# Antibody substitutions against a flavin reductase family protein

The target is a flavin reductase family protein from the Terrabacteria group.

Target sequence: MPGGAVDTTREFRNAMGRFATGITVVSTQVDGKVHGMTANGFMSVSLSPRLVLVSIREEARIRGLLERSGTYGVSVLSRGHRLVSDHFAGRRGAPPPDGFVELEGVPVVADALTHLAARIVAIHPAGDHLLYLGEVLDFAERQGEPLIFHGGRYRELGAETDARVIWHELSNTWF

Starting antibody Fv, with heavy (HC) and light (LC) chains each numbered sequentially: VH: EVQLVESGGGLVQPGGSLRLSCAASGYVSNKGIIHWVRQAPGKGLEWVARVTLDDGYTSYNQKFKGRFTLSVDNSKNTAYLQMNSLRAEDTAVYYCARGTLQWWGQGTLVTVSS VL: DIQMTQSPSSLSASVGDRVTITCRSSQSLSLWVIPNYLHWYQQKPGKAPKLLIYTFSNLKSGVPSRFSGSGSGTDFTLTISSLQPEDFATYFCSQDNFLSSTFGQGTKVEIK

Structure prediction before any mutation:
Amino acid sequence: MPGGAVDTTREFRNAMGRFATGITVVSTQVDGKVHGMTANGFMSVSLSPRLVLVSIREEARIRGLLERSGTYGVSVLSRGHRLVSDHFAGRRGAPPPDGFVELEGVPVVADALTHLAARIVAIHPAGDHLLYLGEVLDFAERQGEPLIFHGGRYRELGAETDARVIWHELSNTWF
Amino acid sequence: EVQLVESGGGLVQPGGSLRLSCAASGYVSNKGIIHWVRQAPGKGLEWVARVTLDDGYTSYNQKFKGRFTLSVDNSKNTAYLQMNSLRAEDTAVYYCARGTLQWWGQGTLVTVSS
Amino acid sequence: DIQMTQSPSSLSASVGDRVTITCRSSQSLSLWVIPNYLHWYQQKPGKAPKLLIYTFSNLKSGVPSRFSGSGSGTDFTLTISSLQPEDFATYFCSQDNFLSSTFGQGTKVEIK
């Protein structure tokens, strides 16, 4: 029997959970139907051209649909979107969002903080996931506080800890 | 809905220059991607280049490298195609298009003739 | 560059006929690692091209269901199941990826 195998996946997830993230819904449309999946495997990649990346499990239902459509939307969820996050994470009984809107023909959650439409420009196998590099077709944002994921739990953004000190000499550090 | 309007076409002599404009309008986006595609009389379509309106990122069909240059004016939601060292074979209707080539303007005719 | 070759260059058909237009790419159009997407456009005389089918087989909203796209690898087909008078036009295939776009030379469809 493999020693320590009982929860080595949980140990890795716990370690990764120390890195607080926002929460997104990754969405697409095929045959007139919108499909979505809650994800925190999202990152910004490039400023010029504007590139983003989503990491999708090989076995996720949305995977084949993304490849059929060639596009995805990313909706950055607000603090008020816990139930939307639960819904697209597959939690039984969680209600769907109030709706989607289209950005560049790509569905996004209507009241999200950030709407981003992307066209898939590269797909890379990465273990049990696929990486979908997306070129940003358009984006928009609105004011509000994000829904945070930390330690496997939903959290709220805390108070600002210091006066804003923007170090222009650190531009290569920050996205 | 997004609307695209080209302008700036006309008659020019070989070796001359011309600047085309593509004005985009619609509900929001000054962050979209604009393409130029041309069609010589009686011929097919040929992709020329693309630009991202907001940040000016460009990509060109290498056939036109060095002769054609794209730029943007975000205050007017407008992309420009600067065409230099024009040749007779550059005679075409020039279309602008948006995104993944889903929306097209009406085209502007460029004639390069002595 | 990926070259796109259409056949036939032109055809004549009657209203109600099934029409098939083919497009062949010089390289296999793969979704791995850099996706190459195939599209179909309709162009009427004096007008801009109009997208009919995107990403191989997806019908654009508002396009009649008599239009369909199929194929894989290097061989792709646009089918009009029952030709209508308004379908008189030239049809283009295209491929695009992150780097560039290329178009077939077009197929002119004439109604008898």
């Amino acid at each position: 029997m493999p020693g320590g195998a009982v929860d080595t996946t949980r140990e890795f997830r716990n370690a990764m959970g120390r890195f607080a993230t926002g929460i997104t819904v990754v969405s697409t449309q095929v045959d007139g139907k919108v499909h979505g999946m809650t994800a925190n495997g999202f990152m910004s990649v490039s400023l010029s051209p504007r590139l983003v990346l989503v990491s999708i499990r090989e076995e996720a239902r949305i995977r084949g649909l993304l490849e059929r459509s060639g596009t995805y939307g990313v909706s950055v969820l607000s603090r008020g979107h816990r139930l939307v996050s639960d819904h697209f994470a597959g939690r039984r009984g969680a209600p769907p969002p109030d709706g989607f809107v289209e950005l560049e023909g790509v569905p996004v959650v209507a009241d999200a903080l950030t709407h981003l439409a992307a066209r898939i420009v590269a797909i890379h196998p990465a273990g049990d996931h696929l990486l979908y590099l997306g070129e940003v077709l358009d984006f928009a944002e609105r004011q509000g506080e994000p829904l945070i994921f930390h330690g496997g739990r939903y959290r709220e953004l805390g108070a600002e800890t210091d006066a804003r000190v923007i170090w222009h000499e650190l531009s290569n550090t920050w996205f | 809905e997004v609307q695209l309007v080209e302008s700036g076409g006309g008659l020019v002599q070989p070796g001359g220059s011309l600047r085309l404009s593509c004005a985009a309008s619609g509900y929001v986006s000054n962050k979209g991607i604009i393409h130029w595609v041309r069609q010589a009389p009686g011929k097919g379509l040929e992709w020329v280049a693309r630009v991202t309106l907001d940040d000016g990122y460009t990509s060109y069909n290498q056939k036109f490298k060095g002769r054609f240059t794209l730029s943007v004016d975000n205050s007017k939601n407008t992309a420009y195609l600067q065409m230099n060292s024009l040749r007779a074979e550059d005679t075409a209707v020039y279309y602008c298009a948006r995104g993944t080539l889903q929306w097209w303007g009406q085209g502007t005719l460029v004639t390069v003739s002595s | 560059d990926i070259q796109m070759t259409q056949s036939p260059s032109s055809l004549s058909a009657s209203v109600g006929d099934r029409v098939t237009i083919t497009c062949r790419s010089s390289q296999s159009l793969s979704l791995w690692v850099i996706p190459n997407y195939l599209h179909w456009y309709q162009q009427k005389p004096g007008k801009a091209p109009k997208l009919l089918i995107y990403t191989f087989s997806n019908l654009k909203s508002g396009v009649p269901s008599r239009f369909s796209g199929s194929g894989s690898g290097t061989d792709f087909t646009l089918t009009i199941s029952s030709l209508q008078p308004e379908d008189f036009a030239t049809y283009f295939c295209s491929q695009d990826n992150f780097l560039s776009s290329t178009f077939g030379q077009g197929t002119k469809v004439e109604i008898k």

All structures and binding changes here come from computational assessment of predicted interfaces, not from measurement.

## 1. HC D55K

HC D55, in CDR-H2, lies at the edge of the interface, just brushing the target loop residues L47, S48 and R50. Replacing it with lysine reverses its charge.

The substitution is expected to hurt binding severely, and the starting design remains the running best. The variant has no reliable placement on the target. A likely reason is that lysine brings a positive charge toward target R50, where neighboring HC D54 forms a salt bridge. Even a residue with little direct contact can matter through its charge.

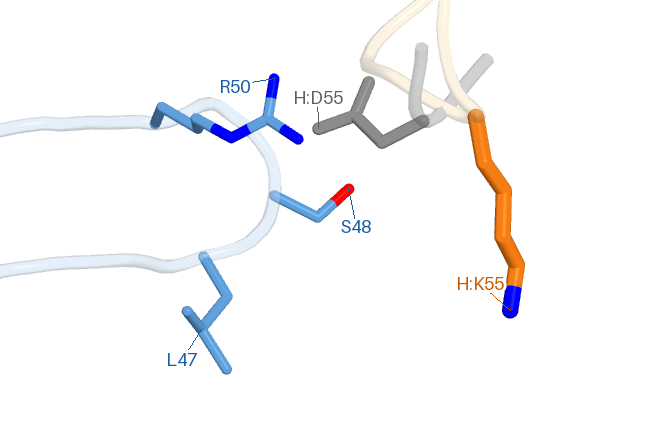
HC D55K beside target L47, S48 and R50, with the old side chain in gray, the new one in orange and target residues in blue. Each close-up shows one of several predicted models, with close polar atoms joined by dashes; the text counts only contacts that most of the models share.

## 2. HC R98N

In CDR-H3, HC R98 forms salt bridges with target E104, in a loop, and D138, on a strand. Asparagine is shorter and neutral.

This change is expected to hurt badly, so arginine stays. The prediction does not settle on a bound arrangement. Asparagine can form hydrogen bonds, but it probably lacks both the reach and the charge to link these acidic side chains.

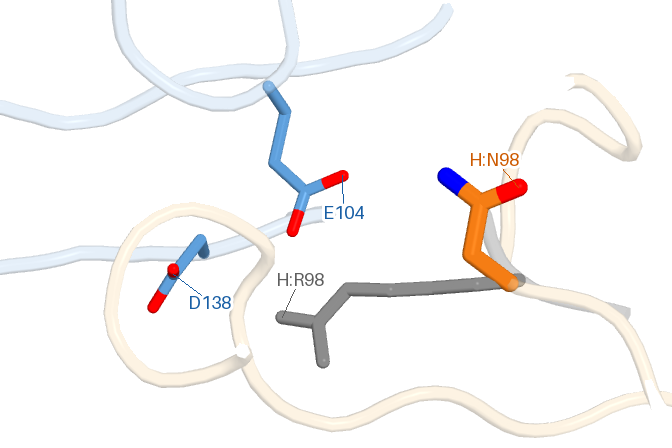
HC R98N, overlaid on the earlier design's pose, with target E104 and D138.

## 3. HC K31Y

HC K31, in CDR-H1, rests against target F139. Tyrosine replaces its flexible, charged chain with an aromatic ring.

A large loss of binding is expected, and the substitution is dropped. No dependable complex emerges. Although a ring might seem a natural partner for phenylalanine, lysine's slender chain may fit where a rigid ring cannot. Its charge may also suit the nearby target D138.

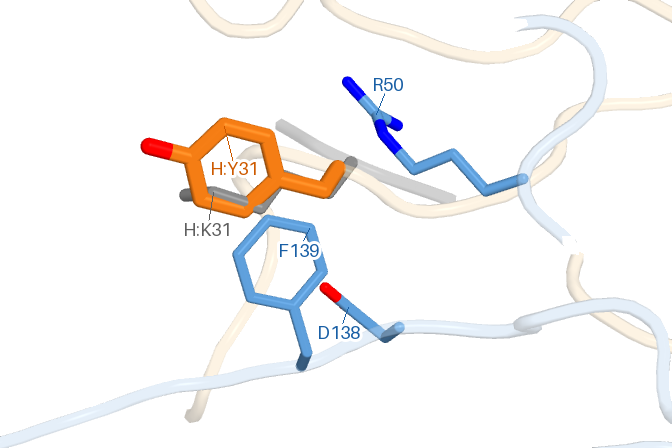
HC K31Y with target R50, D138 and F139.

## 4. HC T100V and LC F98G

HC T100, in CDR-H3, sits against target R119 and L137. LC F98, in CDR-L3, covers target P49, L51, V121 and E135. Valine keeps roughly the shape of threonine, while glycine removes the phenylalanine side chain entirely.

Together they are expected to hurt greatly, and neither is kept. Where this variant would sit is uncertain. Uncovering the largely hydrophobic patch beneath LC F98 is a plausible cause, but the paired design cannot separate that from the loss of the threonine hydroxyl.

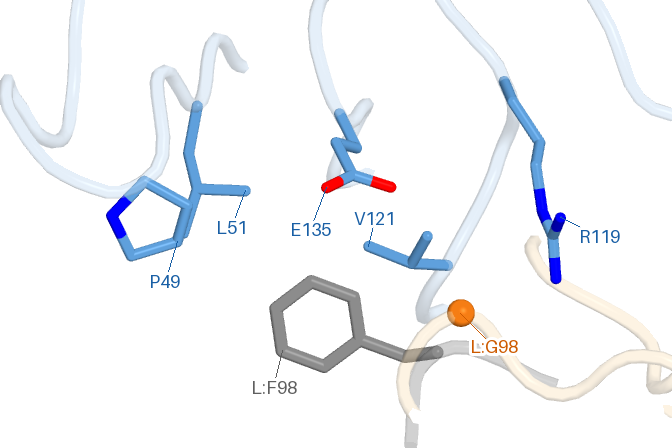
LC F98G, overlaid on the earlier design's pose, with target P49, L51, R119, V121 and E135.

## 5. HC L53Q and HC Y57S

Both substitutions put polar residues in CDR-H2. HC L53 has no consistent contact with the target, whereas HC Y57 lies against target S48 and P49.

The pair is expected to hurt, leaving the starting design as the running best. No trustworthy binding geometry is found. Serine cannot supply the broad face that an aromatic ring offers a proline, which may account for the loss. HC L53Q could also contribute by altering the loop's shape.

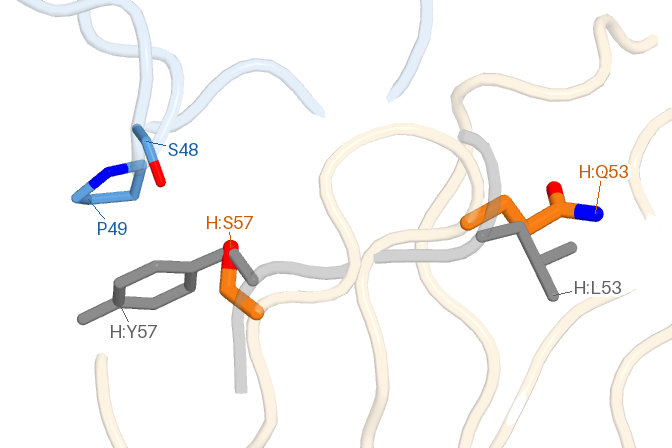
HC Y57S and HC L53Q with target S48 and P49.

## 6. LC W32G

LC W32, in CDR-L1, presses against target I123 and L130. Glycine takes this position from the largest side chain to none.

The substitution is expected to help, and this design becomes the running best. LC G32 only grazes target I123, so the contacts do not explain the gain. Perhaps less bulk or a more flexible backbone lets the loop settle along the target strand, where adjacent LC V33 makes a backbone hydrogen bond with I123.

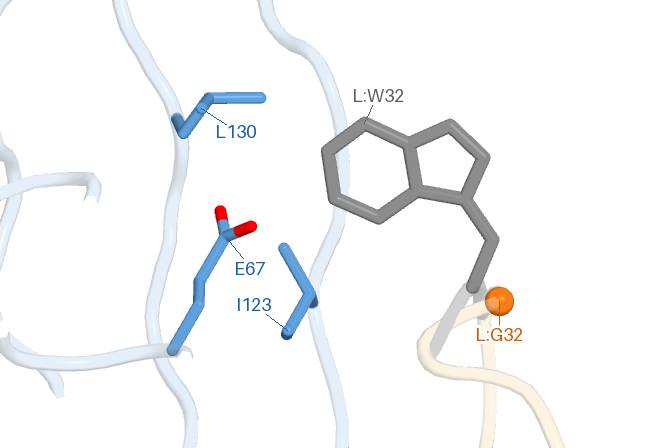
LC W32G with target E67, I123 and L130.

## 7. HC Y57E

With LC G32 in place, HC Y57 still leans on target S48 and P49. Here it alone changes, to negatively charged glutamate.

Binding is expected to suffer, so the running best keeps its tyrosine. HC E57 forms a hydrogen bond with target S48 but loses the packing against P49. Elsewhere, HC Y27 gains contact with target L103 and a hydrogen bond to H115, and the HC K31 backbone hydrogen-bonds to target R50. These additions apparently do not make up for the missing ring.

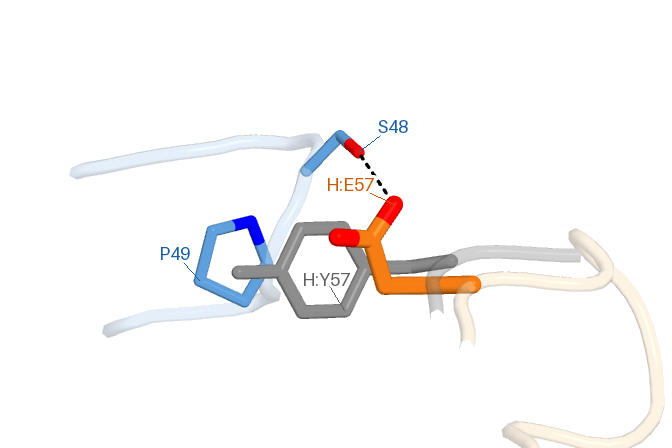
HC Y57E with target S48 and P49.

## 8. HC Y57S and HC T58S

Serine replaces both HC Y57, the partner of target S48 and P49, and HC T58, which has no lasting contact with the target.

This combination is expected to hurt and is not carried forward. HC S57 hydrogen-bonds to target S48, while HC S58 makes no regular contact. HC Y27 again reaches target L103 and H115, but HC R50 now lies close to the like-charged target R119. The effect of HC T58S is not isolated, yet the result fits the idea that a polar contact with S48 is a poor trade for covering P49.

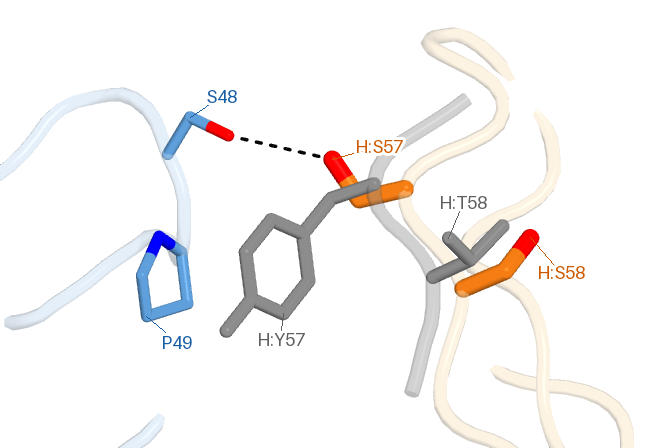
HC Y57S and HC T58S with target S48 and P49.

## 9. HC I33Y and HC D54E

HC I33, in CDR-H1, nestles against the target strand residues E135 and L137. HC D54, in CDR-H2, forms a salt bridge with target R50. Both substitutions enlarge the side chain.

The design is expected to hurt binding heavily and is set aside. It cannot be placed on the target with confidence. Tyrosine may crowd the strand, or the extra methylene of glutamate may misalign the salt bridge despite preserving the charge. Either or both could be responsible.

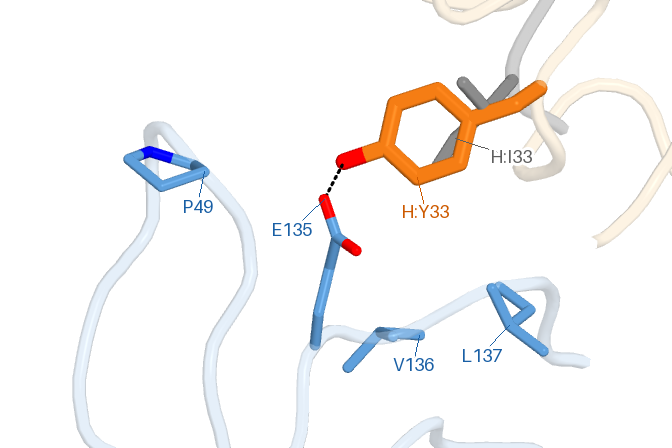
HC I33Y with target P49, E135, V136 and L137.

## 10. HC G99R and LC V33L

HC G99, in CDR-H3, makes only glancing contact with target E104. LC V33, in CDR-L1, shares a backbone hydrogen bond with target I123. They become arginine and leucine, respectively.

The two together are expected to hurt, and the running best is unchanged. LC L33 retains the backbone bond. HC R99 lies against target E104 and G105 and hydrogen-bonds to the E104 backbone, without forming a salt bridge. Meanwhile, contacts disappear between HC I33 and target E135, HC T100 and target L137, and HC W103 and target E104. Accommodating arginine may displace these heavy-chain residues, though a role for the leucine cannot be excluded.

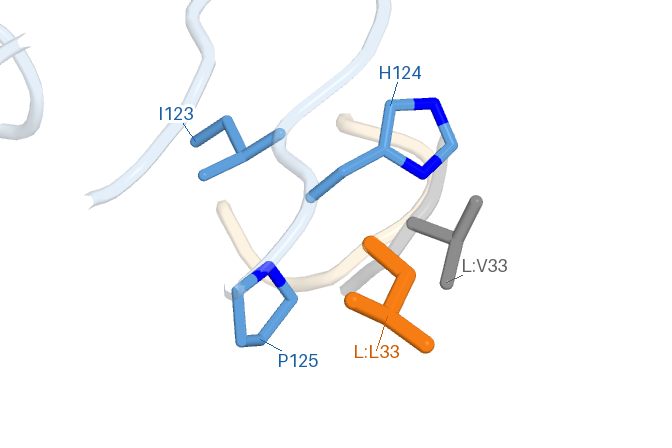
LC V33L with target I123, H124 and P125.

## 11. HC Q102R and LC I34V

HC Q102, in CDR-H3, hydrogen-bonds to the backbone of target E104. LC I34, in CDR-L1, lightly brushes target V121. The first substitution adds a positive charge, and the second trims a methyl group.

This pair is expected to help, and both join LC G32 in the running best. HC R102 gives up the hydrogen bond and rests against target G105, while LC V34 remains in faint contact with V121. The contacts offer no clear explanation. A positive charge near the acidic E104 may be favorable, but neither substitution can be credited separately.

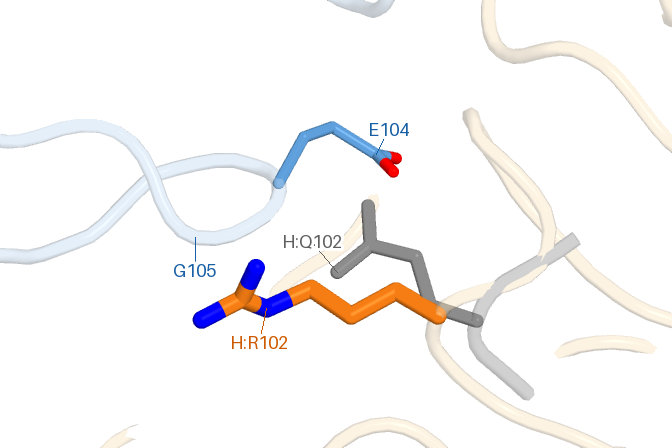
HC Q102R with target E104 and G105.

## 12. HC Y57E

HC Y57 still covers target S48 and P49 in the updated running best, and glutamate is now tested in this background.

This time the substitution is expected to hurt severely, and tyrosine is retained. The variant no longer finds a well-defined position on the target. Loss of the ring is again the likely cause, although it is unclear why the penalty is larger than in design 7.

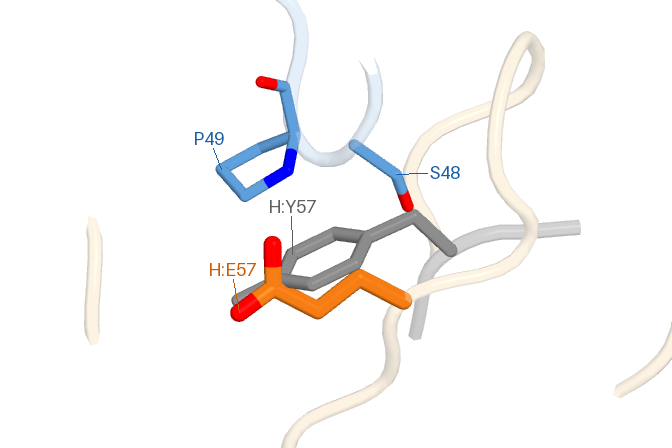
HC Y57E, overlaid on the earlier design's pose, with target S48 and P49.

## 13. HC T100I

HC T100 contacts target R119 and L137, on neighboring strands. Isoleucine keeps its beta branch but is larger and lacks the hydroxyl.

The expected effect on binding is negligible, so the running best stays as it is. HC I100 touches the same target residues. LC Y37 gains a hydrogen bond to the backbone of target G70, while LC P35 loses contact with target I123. The hydroxyl appears dispensable here, which suggests, without proving, that LC F98G was the costlier substitution in design 4.

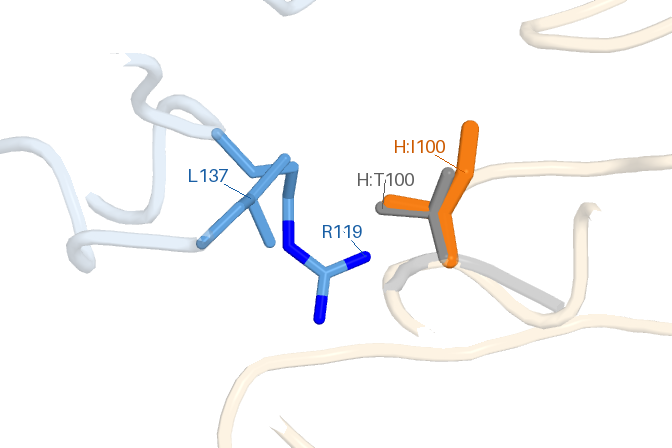
HC T100I with target R119 and L137.

## 14. LC P35V and LC N97Y

LC P35, in CDR-L1, sits against target A122 and I123. LC N97, in CDR-L3, hydrogen-bonds through its backbone to target R119. They change to valine and tyrosine, respectively.

The substitutions are expected to help, and both enter the running best. LC V35 makes a backbone-to-backbone hydrogen bond with target V121 and keeps contact with I123. LC Y97 preserves the backbone bond to R119. LC V33 gains contact with target H124, and HC D55 forms a salt bridge with target R50, consistent with the charge preference suggested by design 1.

There are costs too. HC R50 approaches the like-charged target R119, HC R102 leaves target G105, LC L31 leaves target E67, and LC Y37 loses its hydrogen bond to the target I120 backbone. Unlike proline, valine has a backbone NH to donate, so better pairing with the target strand is a plausible source of the gain. The tyrosine's share remains unknown.

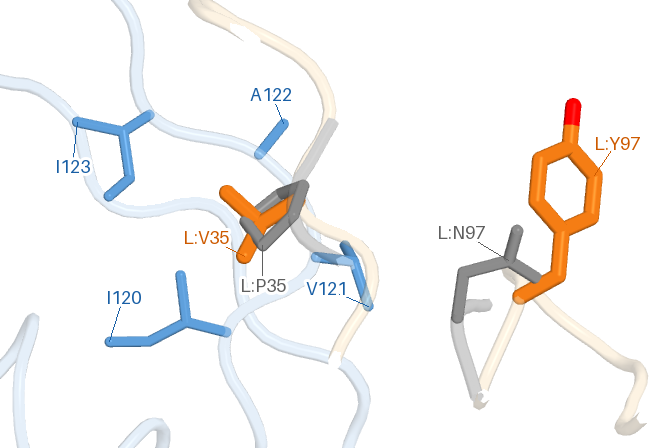
LC P35V and LC N97Y with target I120, V121, A122 and I123.

## The resulting antibody

Design 14 is the best overall, carrying HC Q102R and LC W32G, I34V, P35V and N97Y. It is expected to bind far better than the starting design, with moderate confidence in the predicted interface.

Final sequence: VH: EVQLVESGGGLVQPGGSLRLSCAASGYVSNKGIIHWVRQAPGKGLEWVARVTLDDGYTSYNQKFKGRFTLSVDNSKNTAYLQMNSLRAEDTAVYYCARGTLRWWGQGTLVTVSS VL: DIQMTQSPSSLSASVGDRVTITCRSSQSLSLGVVVNYLHWYQQKPGKAPKLLIYTFSNLKSGVPSRFSGSGSGTDFTLTISSLQPEDFATYFCSQDYFLSSTFGQGTKVEIK

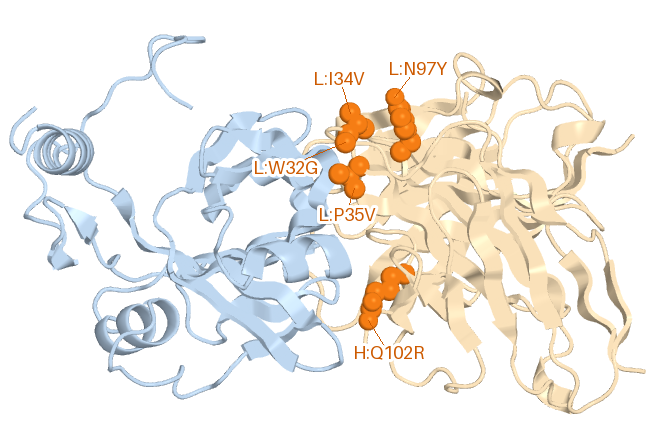
The whole final complex, with the target in pale blue, the antibody in pale orange and side chains that differ from the start as orange spheres.

## What the predictions favor at this target

The predictions favor a CDR-L1 that pairs its backbone with the target strand at V121 and I123. Glycine is preferred to tryptophan at LC 32, and valines occupy LC 33 to 35, although those at 34 and 35 arrived only in paired substitutions.

Charges should complement the target: arginine at HC 98 for target E104 and D138, and aspartates at HC 54 and 55 for target R50. HC R50 also pairs with target E135, but was never varied. The favored packing uses tyrosine at HC 57 over target S48 and P49, lysine at HC 31 against target F139, and phenylalanine at LC 98 over target L51 and V121. Threonine and isoleucine serve about equally at HC 100.

The predictions argue against lysine at HC 55, asparagine at HC 98, tyrosine at HC 31 and trading the HC 57 ring for a polar contact. Stripping LC F98 or enlarging HC I33, HC D54, HC G99 or LC V33 also warrants caution, though that evidence comes only from paired substitutions.